Biochemist: What is the starting design, and how does it sit on its target?

The target sequence is: MRLLFLAVLRPHTGNAVTAQRVRDHLEAEGHVCLLKDASDFAGPADVAHLIRVEAVQAALALHLCRAGQLLQGHGIPFGVIFGGTDLNEDVHQGDKHLVMGKVLEEARFAVAFTESMRAAAGLQWPQAKGKIYVQGQEKTVWWMLPGIPEHR

The starting minibinder is: PTEEEEEKEAERQFQSLVKIALLKLEAIRIVDEEKRELGLEDESEAEVRARQDAIFRKAVAAHLAEMRRIRAAQ

The two are predicted to dock like this:
């Protein structure tokens, strides 16, 4: 699968390290993963061009506001990964909170690295709680079943 | 359990999470491609989601069974 992965890629940051690990795992599974710096794009329209010319089939974003909002409206499926600062900082800013909610609404799934992060996101956006994966929890897998996590 | 053993388990769980997320995207892609190739333009959204879910559930079950087999061998 040809995947677009957007993240803020400042060298030697936690985001850059996490994004590289995700890309490496995706490529180990035999996929093409186009890891791009989200800060290189002014808005979703710039991403639309990249999706067309690279024949992108699906996408991932690390951090809901910084990267996730750039994936909206392109007609390809995408998932998002909480970056930590989205749940610790951005959620307290009214405009960013609204953007994050809209991103979660369109995203096909979300990933949290801890149950604490999933719980925090679920408190802010209860309708999205059923699409959030948590690392290391086997029962979380069934959350992606149709009609259970999204039928509220 | 040593610090190295904890780090190896955390890495394995991270790989599993990435794999499950990828299996979801793949199920979506497979169904979208089938719809185009077979001309299933009349298929309802519920029918599309049911096919996606069937592919995804089978793939996830196989992945989790493999993970349990790996852990049992340690």
């Amino acid at each position: 699968m040809r995947l677009l992965f957007l993240a803020v890629l400042r060298p030697h940051t936690g985001n850059a390290v996490t994004a590289q690990r995700v890309r490496d795992h995706l490529e180990a599974e035999g996929h093409v993963c186009l890891l791009k710096d989200a800060s290189d794009f002014a808005g979703p329209a710039d991403v639309a061009h990249l999706i067309r010319v690279e024949a992108v089939q699906a996408a991932l974003a690390l951090h809901l506001c910084r990267a996730g909002q750039l994936l909206q409206g392109h007609g390809i499926p995408f998932g998002v990964i909480f970056g930590g600062t989205d749940l610790n900082e951005d959620v307290h800013q009214g405009d960013k909170h609204l953007v994050m909610g809209k991103v979660l609404e369109e995203a096909r799934f979300a990933v949290a690295f801890t149950e604490s992060m999933r719980a925090a996101a679920g408190l802010q956006w209860p309708q999205a709680k059923g699409k959030i994966y948590v690392q290391g929890q086997e029962k979380t897998v069934w959350w992606m079943l149709p009609g259970i996590p999204e039928h509220r | 359990p040593t610090e190295e053993e904890e780090e190896k388990e955390a890495e394995r769980q991270f790989q599993s999470l990435v794999k499950i997320a990828l299996l979801k995207l793949e199920a979506i892609r497979i169904v979208d491609e089938e719809k185009r190739e077979l001309g299933l333009e009349d298929e309802s959204e519920a029918e599309v989601r049911a096919r996606q879910d069937a592919i995804f559930r089978k793939a996830v079950a196989a992945h989790l069974a493999e993970m349990r087999r790996i852990r049992a061998a340690q």

Structural biologist: The target is glycosyltransferase 1 domain containing 1 from Boreoeutheria, or possibly one domain of it. All structures and binding effects here are computed, not measured. The binder's first helix lies along a target helix bearing Arg21, Val22, His25, Leu26 and Glu29, and reaches strand residues Leu60, Phe109 and Val111. Its second helix contributes Phe56, which rests on target Tyr133.

Biochemist: Binder Leu25 sits in the first helix, against target Met1, Leu60 and Phe109. What does lysine in place of Leu25 do?

Structural biologist: It is predicted to weaken binding, and the mutant has no reliable pose. Putting a charge among these nonpolar side chains is probably costly.

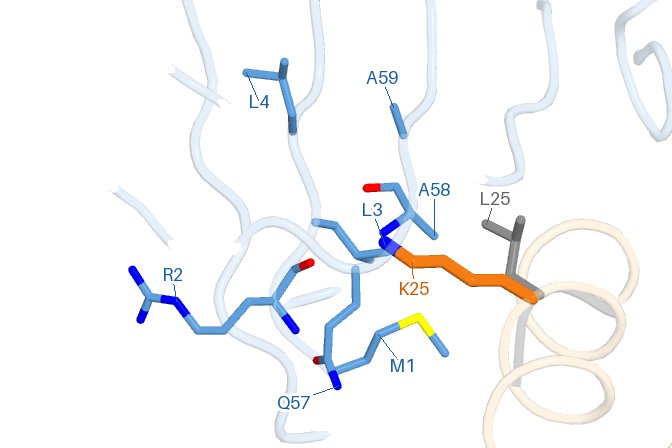
Lysine in place of binder Leu25, laid onto the earlier pose near target Met1, Leu3 and Ala58, with the old side chain gray, the new one orange and target residues blue. The close-ups each come from a single predicted structure, whose polar contacts are dashed; the text counts only contacts that most of the models share.

Biochemist: And proline in place of Leu25, at that same patch?

Structural biologist: The modelled interface deteriorates, with no dependable placement of the binder. Proline has less reach and lacks the backbone NH a helix needs, so it may distort the main binding helix.

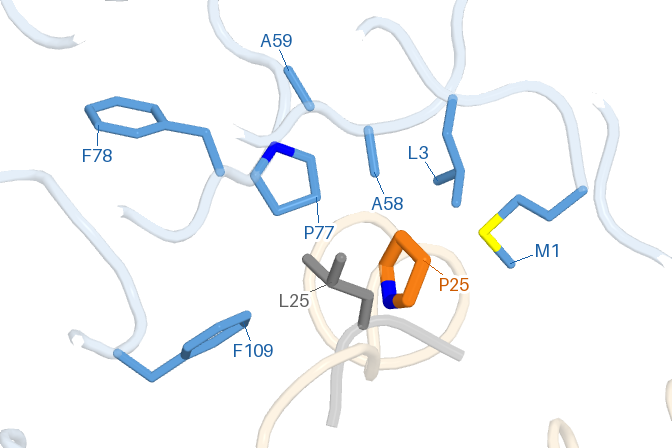
Proline in place of binder Leu25, near target Met1, Pro77 and Phe109.

Biochemist: Binder Lys19, also in the first helix, forms a salt bridge with target Glu29. How does leucine in place of Lys19 fare?

Structural biologist: That replacement is predicted to be damaging. The pose is uncertain, but leucine cannot pair with a carboxylate, which is a plausible cause.

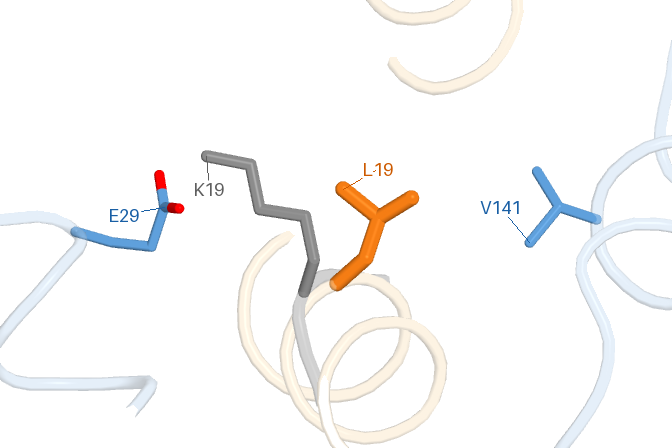
Leucine in place of binder Lys19, with target Glu29 and Val141.

Biochemist: Farther along, binder Arg29 leans on target Met1. What about tryptophan in place of Arg29?

Structural biologist: It is predicted to be tolerated, without a gain. The ring keeps Met1 and adds target Gln57, but this spot may be too peripheral to matter much. The starting design remains the current lead.

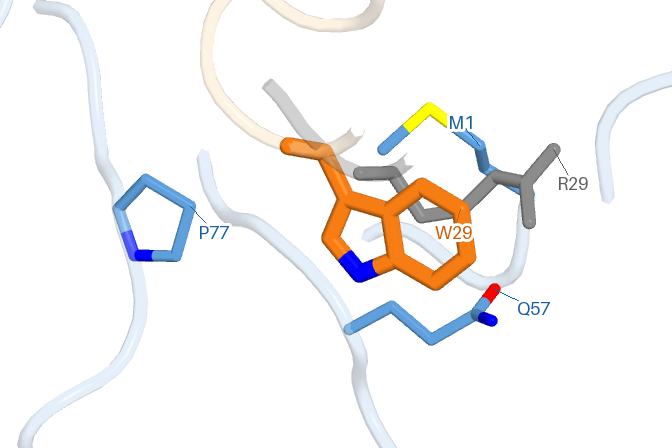
Tryptophan in place of binder Arg29, near target Met1, Gln57 and Pro77.

Biochemist: Binder Gln15 lies against His25 on the target helix. What follows from methionine in place of Gln15?

Structural biologist: Predicted binding weakens, and no convincing pose emerges. Methionine is similar in size but lacks the amide, so polarity may matter here.

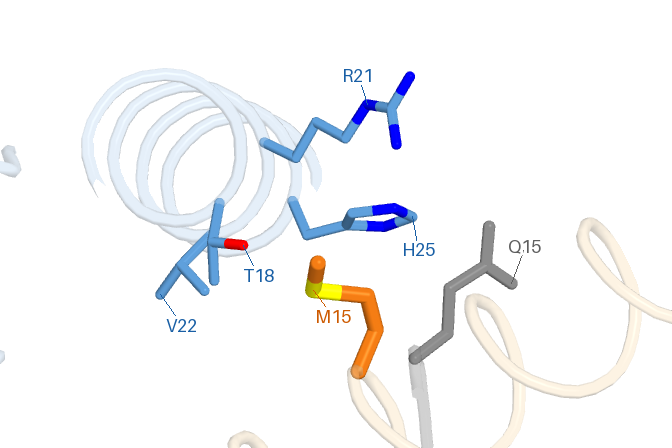
Methionine in place of binder Gln15, near target Arg21, Val22 and His25.

Biochemist: One turn away, binder Glu11 makes a salt bridge to target Arg21 and a hydrogen bond to target His25. Suppose we have tyrosine in place of Glu11?

Structural biologist: This is predicted to be damaging, and the binder's position becomes unclear. Tyrosine can hydrogen-bond, but probably cannot make up for the negative charge facing Arg21.

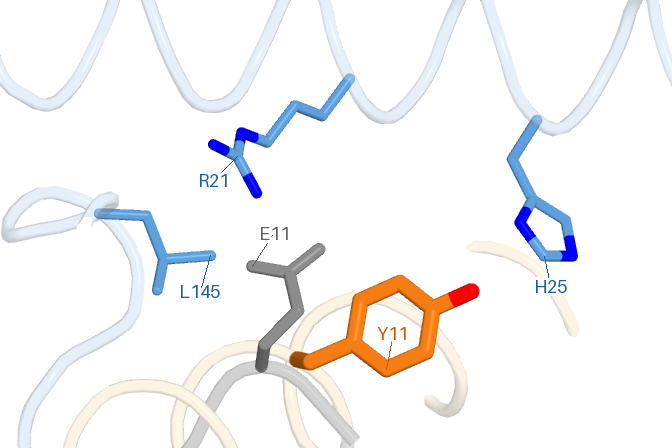
Tyrosine in place of binder Glu11, with target Arg21 and His25.

Biochemist: In the second helix, binder Val60 has no consistent target contact. What does alanine in place of Val60 change?

Structural biologist: Predicted binding is essentially unchanged. Alanine makes no lasting contact either, so the trimming seems to cost this interface little.

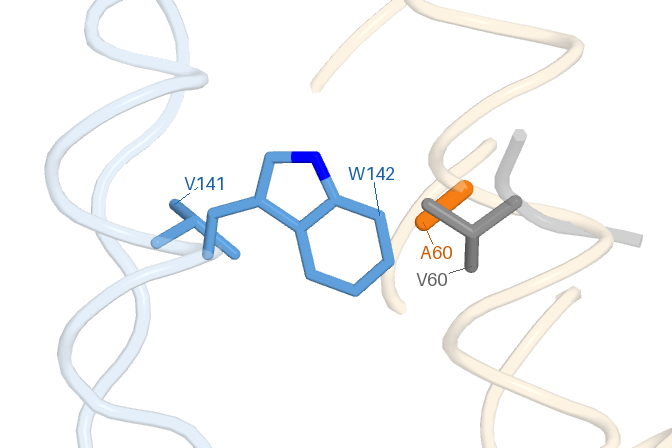
Alanine in place of binder Val60, with target Val141 and Trp142.

Biochemist: Nearby, binder Phe56 rests on target Tyr133. How about tyrosine in place of Phe56?

Structural biologist: The replacement is predicted to be tolerated, though with some doubt, because the mutant has no trustworthy pose. Keeping an aromatic ring may suffice. Phenylalanine stays.

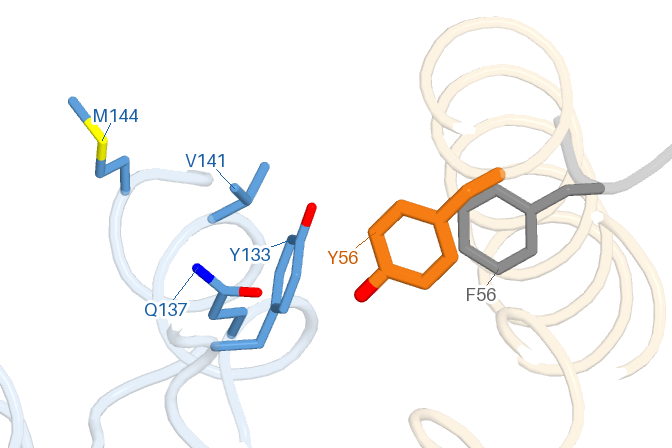
Tyrosine in place of binder Phe56, near target Tyr133, Gln137 and Val141.

Biochemist: Back at the contact with target His25, what does tyrosine in place of binder Gln15 do?

Structural biologist: The modelled interface deteriorates, and the pose is unresolved. Since methionine also fares poorly, the position may prefer a polar amide to a more hydrophobic group.

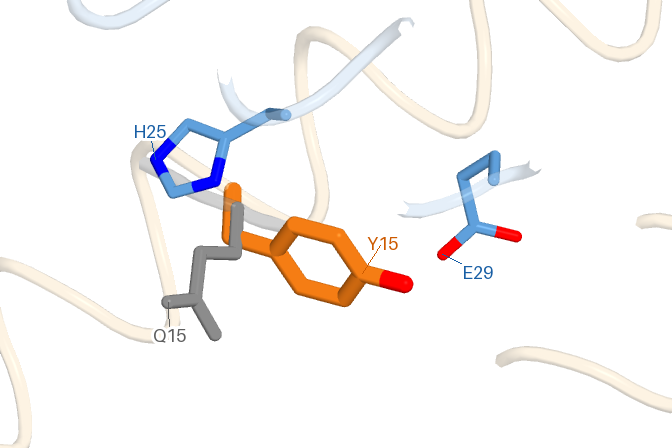
Tyrosine in place of binder Gln15, laid onto the earlier pose beside target His25 and Glu29.

Biochemist: Now take phenylalanine in place of binder Leu25, the residue touching target Met1, Leu60 and Phe109.

Structural biologist: It is predicted to strengthen binding greatly, and this mutant becomes the current lead. The ring keeps Met1 and Phe109 and reaches target Leu3, Ala58 and Pro77. It probably fills a nonpolar hollow better than leucine, without lysine's charge or proline's helix disruption.

The pose shifts too. Binder Glu7 gains a salt bridge with target Arg21, and binder Leu17 meets target Val22 and Ile81. Binder Gln15 eases away from target His25, and binder Arg29 leaves target Met1.

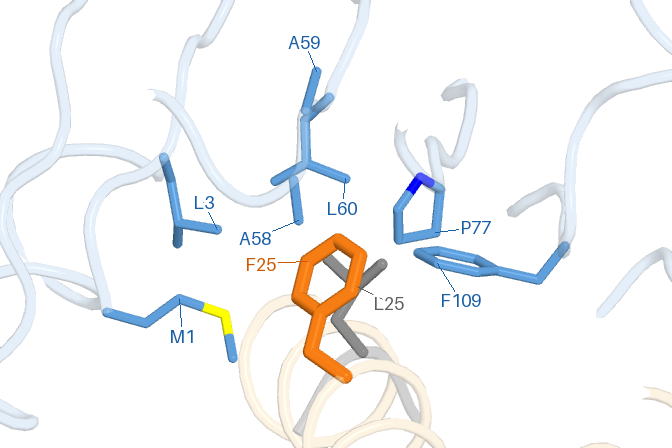
Phenylalanine in place of binder Leu25, among target Met1, Leu3, Ala58, Leu60, Pro77 and Phe109.

Biochemist: In this lead, binder Leu64 on the second helix just grazes target Gln135. What about tyrosine in place of Leu64?

Structural biologist: Predicted binding stays about level, so leucine is retained. The tyrosine settles against target Val141. Binder Gln15 regains target His25, while binder Ile20 loses target Gln135, and these changes may offset one another.

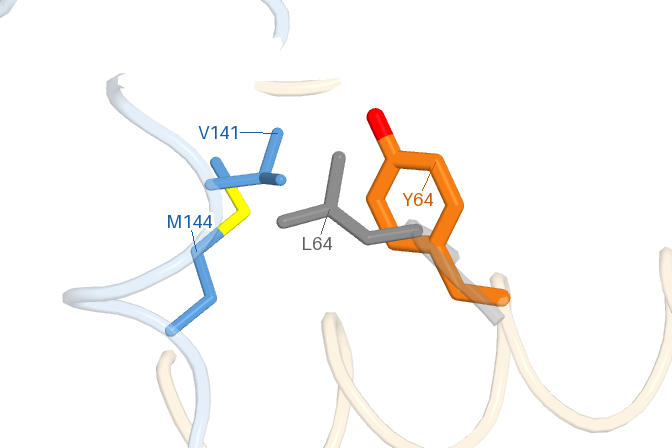
Tyrosine in place of binder Leu64, with the old binder laid onto the new pose, near target Val141 and Met144.

Biochemist: Binder Gln15 only brushes target His25 in the current lead. How does methionine in place of Gln15 fare in this setting?

Structural biologist: It is predicted to be severely damaging, leaving no reliable pose. So light a contact does not explain so large a loss, although the result again suggests a preference for glutamine.

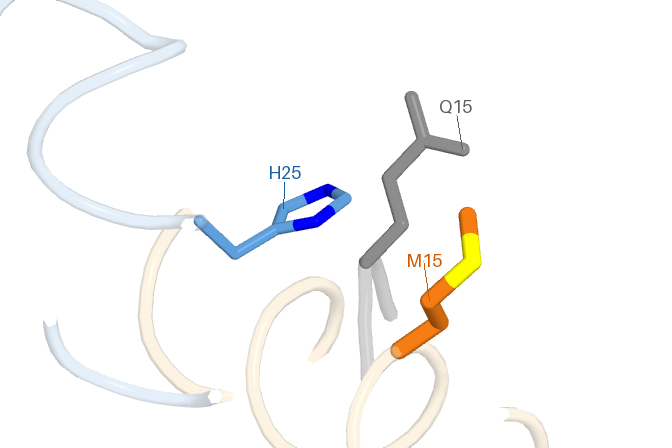
Methionine in place of binder Gln15, beside target His25.

Biochemist: Binder Leu17, midway along the first helix, contacts target Val22, Ile81, Val111 and Phe113. What happens with isoleucine in place of Leu17?

Structural biologist: The modelled interface improves, and the current lead now carries Ile17 with Phe25. Isoleucine keeps Ile81, Val111 and Phe113 but gives up Val22, so the contacts alone do not account for the gain. Branching nearer the backbone may suit this hydrophobic surface better.

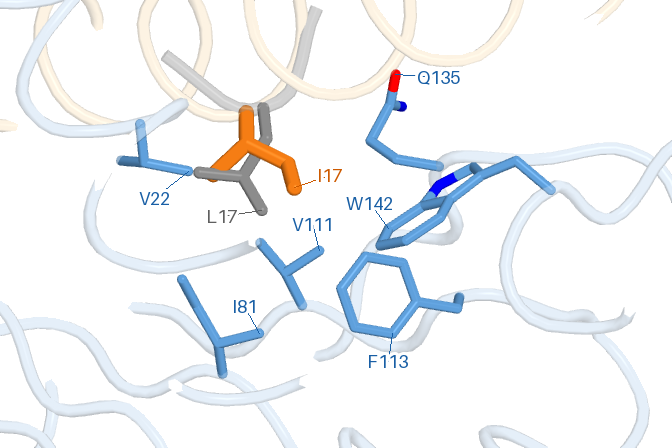
Isoleucine in place of binder Leu17, near target Val22, Ile81, Val111 and Phe113.

Biochemist: Binder Ala10, earlier in that helix, makes no regular target contact. What of aspartate in place of Ala10?

Structural biologist: That is predicted to weaken binding. Aspartate only skims target Arg21, without a salt bridge. It is a poorer helix former than alanine, and may also repel the binder's own Glu7 and Glu11.

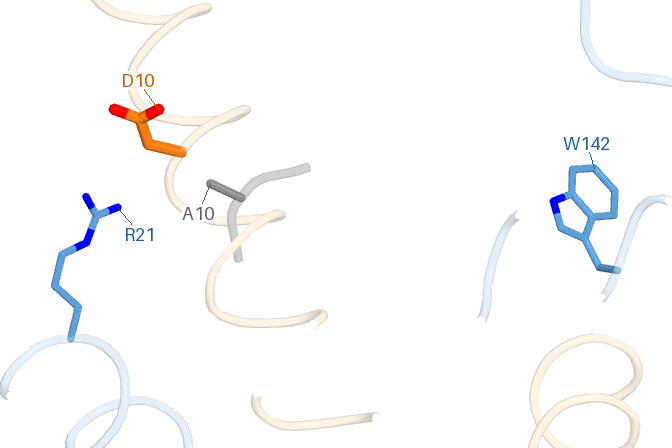
Aspartate in place of binder Ala10, with target Arg21 and Trp142.

Biochemist: Binder Val18 nestles against Val22, His25 and Leu26 of the target helix. What does leucine in place of Val18 bring?

Structural biologist: The modelled interface deteriorates sharply, and the binder finds no settled position. The helices probably approach too closely here to admit a longer side chain.

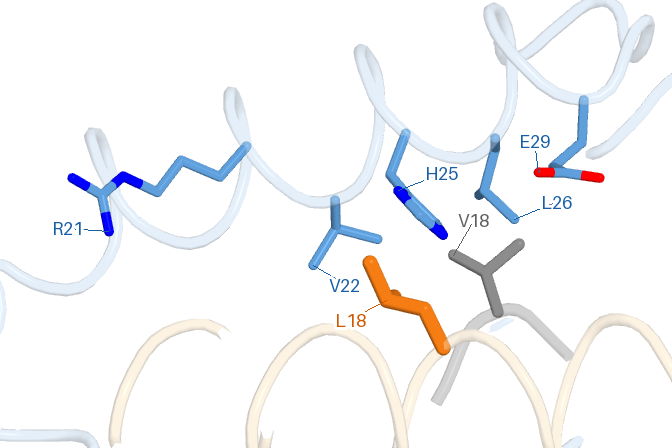
Leucine in place of binder Val18, near target Val22, His25 and Leu26.

Biochemist: With Ile17 present, binder Leu64 still only grazes target Gln135. What does tyrosine in place of Leu64 do now?

Structural biologist: Here it is predicted to be advantageous, and Tyr64 joins the current lead. It hydrogen-bonds to the backbone of target Val134 and lies along the loop of Gly136, Gln137 and Glu138. Binder Ile20 also gains target Val111, and binder Met67 gains target Gly136.

The earlier, neutral tyrosine mutant had Leu17 and placed the ring by target Val141. Ile17 may seat the binder so that the ring and its hydroxyl can engage the loop instead.

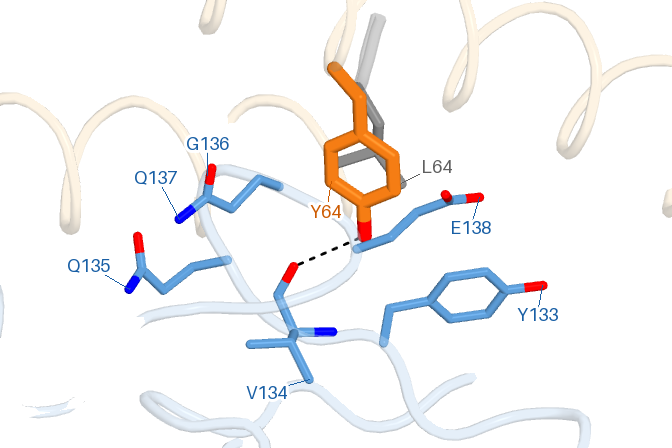
Tyrosine in place of binder Leu64, beside target Val134, Gly136, Gln137 and Glu138.

Biochemist: Binder Lys24, in the first helix, lies against target Arg108 and Phe109. How about asparagine in place of Lys24?

Structural biologist: It is predicted to be tolerated but no better, so lysine stays. Asparagine keeps Phe109 and loses Arg108. Binder Phe56 picks up target Phe109, while binder Phe14 loses target Val22. Less packing may be balanced by removing a positive charge near the arginine.

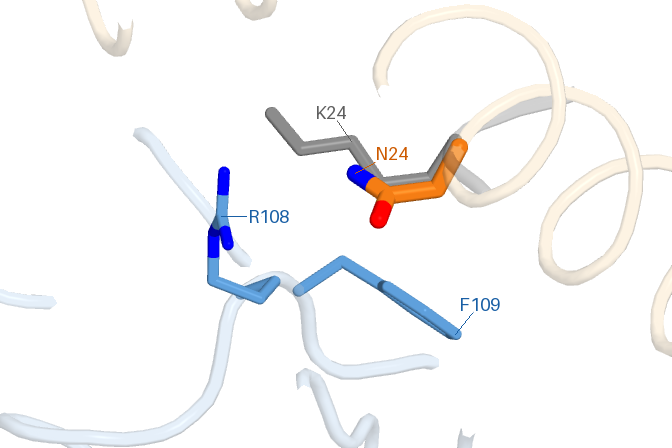
Asparagine in place of binder Lys24, with target Arg108 and Phe109.

Biochemist: Binder Ser16 touches target Gln135 and hydrogen-bonds to the backbone of target Gly136. What is the effect of alanine in place of Ser16?

Structural biologist: It is predicted to weaken binding substantially. Alanine still touches Gln135, but the hydrogen bond is gone. Binder Glu7 also loses its salt bridge to target Arg21, and binder Phe14 and Val60 lose target Phe113 and Tyr133, respectively. The serine hydroxyl seems to help hold the whole binder in register.

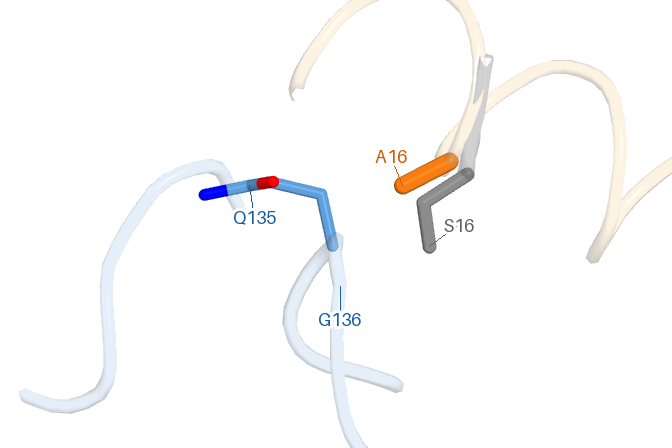
Alanine in place of binder Ser16, beside target Gln135 and Gly136.

Biochemist: Which design comes out best overall?

Structural biologist: The one carrying Ile17, Phe25 and Tyr64. Its predicted binding is far better than the starting design's, and its interface is modelled with confidence.

Its sequence is: PTEEEEEKEAERQFQSIVKIALLKFEAIRIVDEEKRELGLEDESEAEVRARQDAIFRKAVAAHYAEMRRIRAAQ

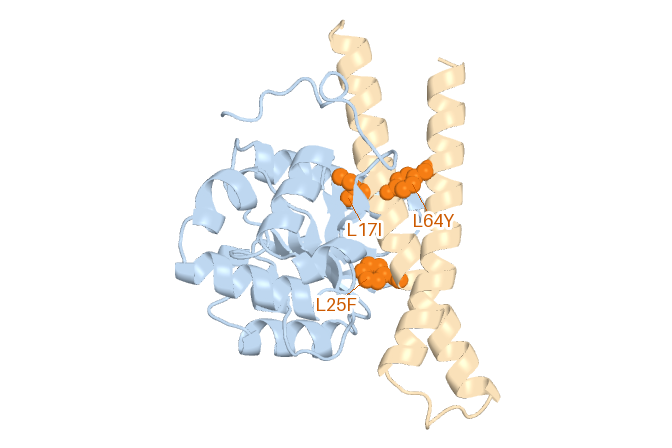
The final complex, with the target pale blue, the binder pale orange and the side chains that differ from the start as orange spheres.

Biochemist: So what does this target want from a binder?

Structural biologist: The predictions favor a helix with closely fitted hydrophobic side chains. Binder Phe25 occupies the hollow around target Met1, Leu3, Leu60, Pro77 and Phe109. Binder Ile17 covers target Ile81, Val111 and Phe113, while binder Phe14 and the compact Val18 meet the target helix.

Around that core, they favor specific polar partners: binder Glu7 and Glu11 for target Arg21, and binder Gln15 beside target His25. Binder Ser16 and, with Ile17 present, Tyr64 hydrogen-bond to the target backbone at Gly136 and Val134. Binder Lys19 also looks worth keeping, though its salt bridge is absent from the final model.

Binder positions 24, 29, 56 and 60 appear more forgiving, on limited evidence. The predictions argue against lysine or proline at binder position 25, extra length at 18, aspartate at 10, and exchanging the polar side chains at 11, 15, 16 or 19 for more hydrophobic ones.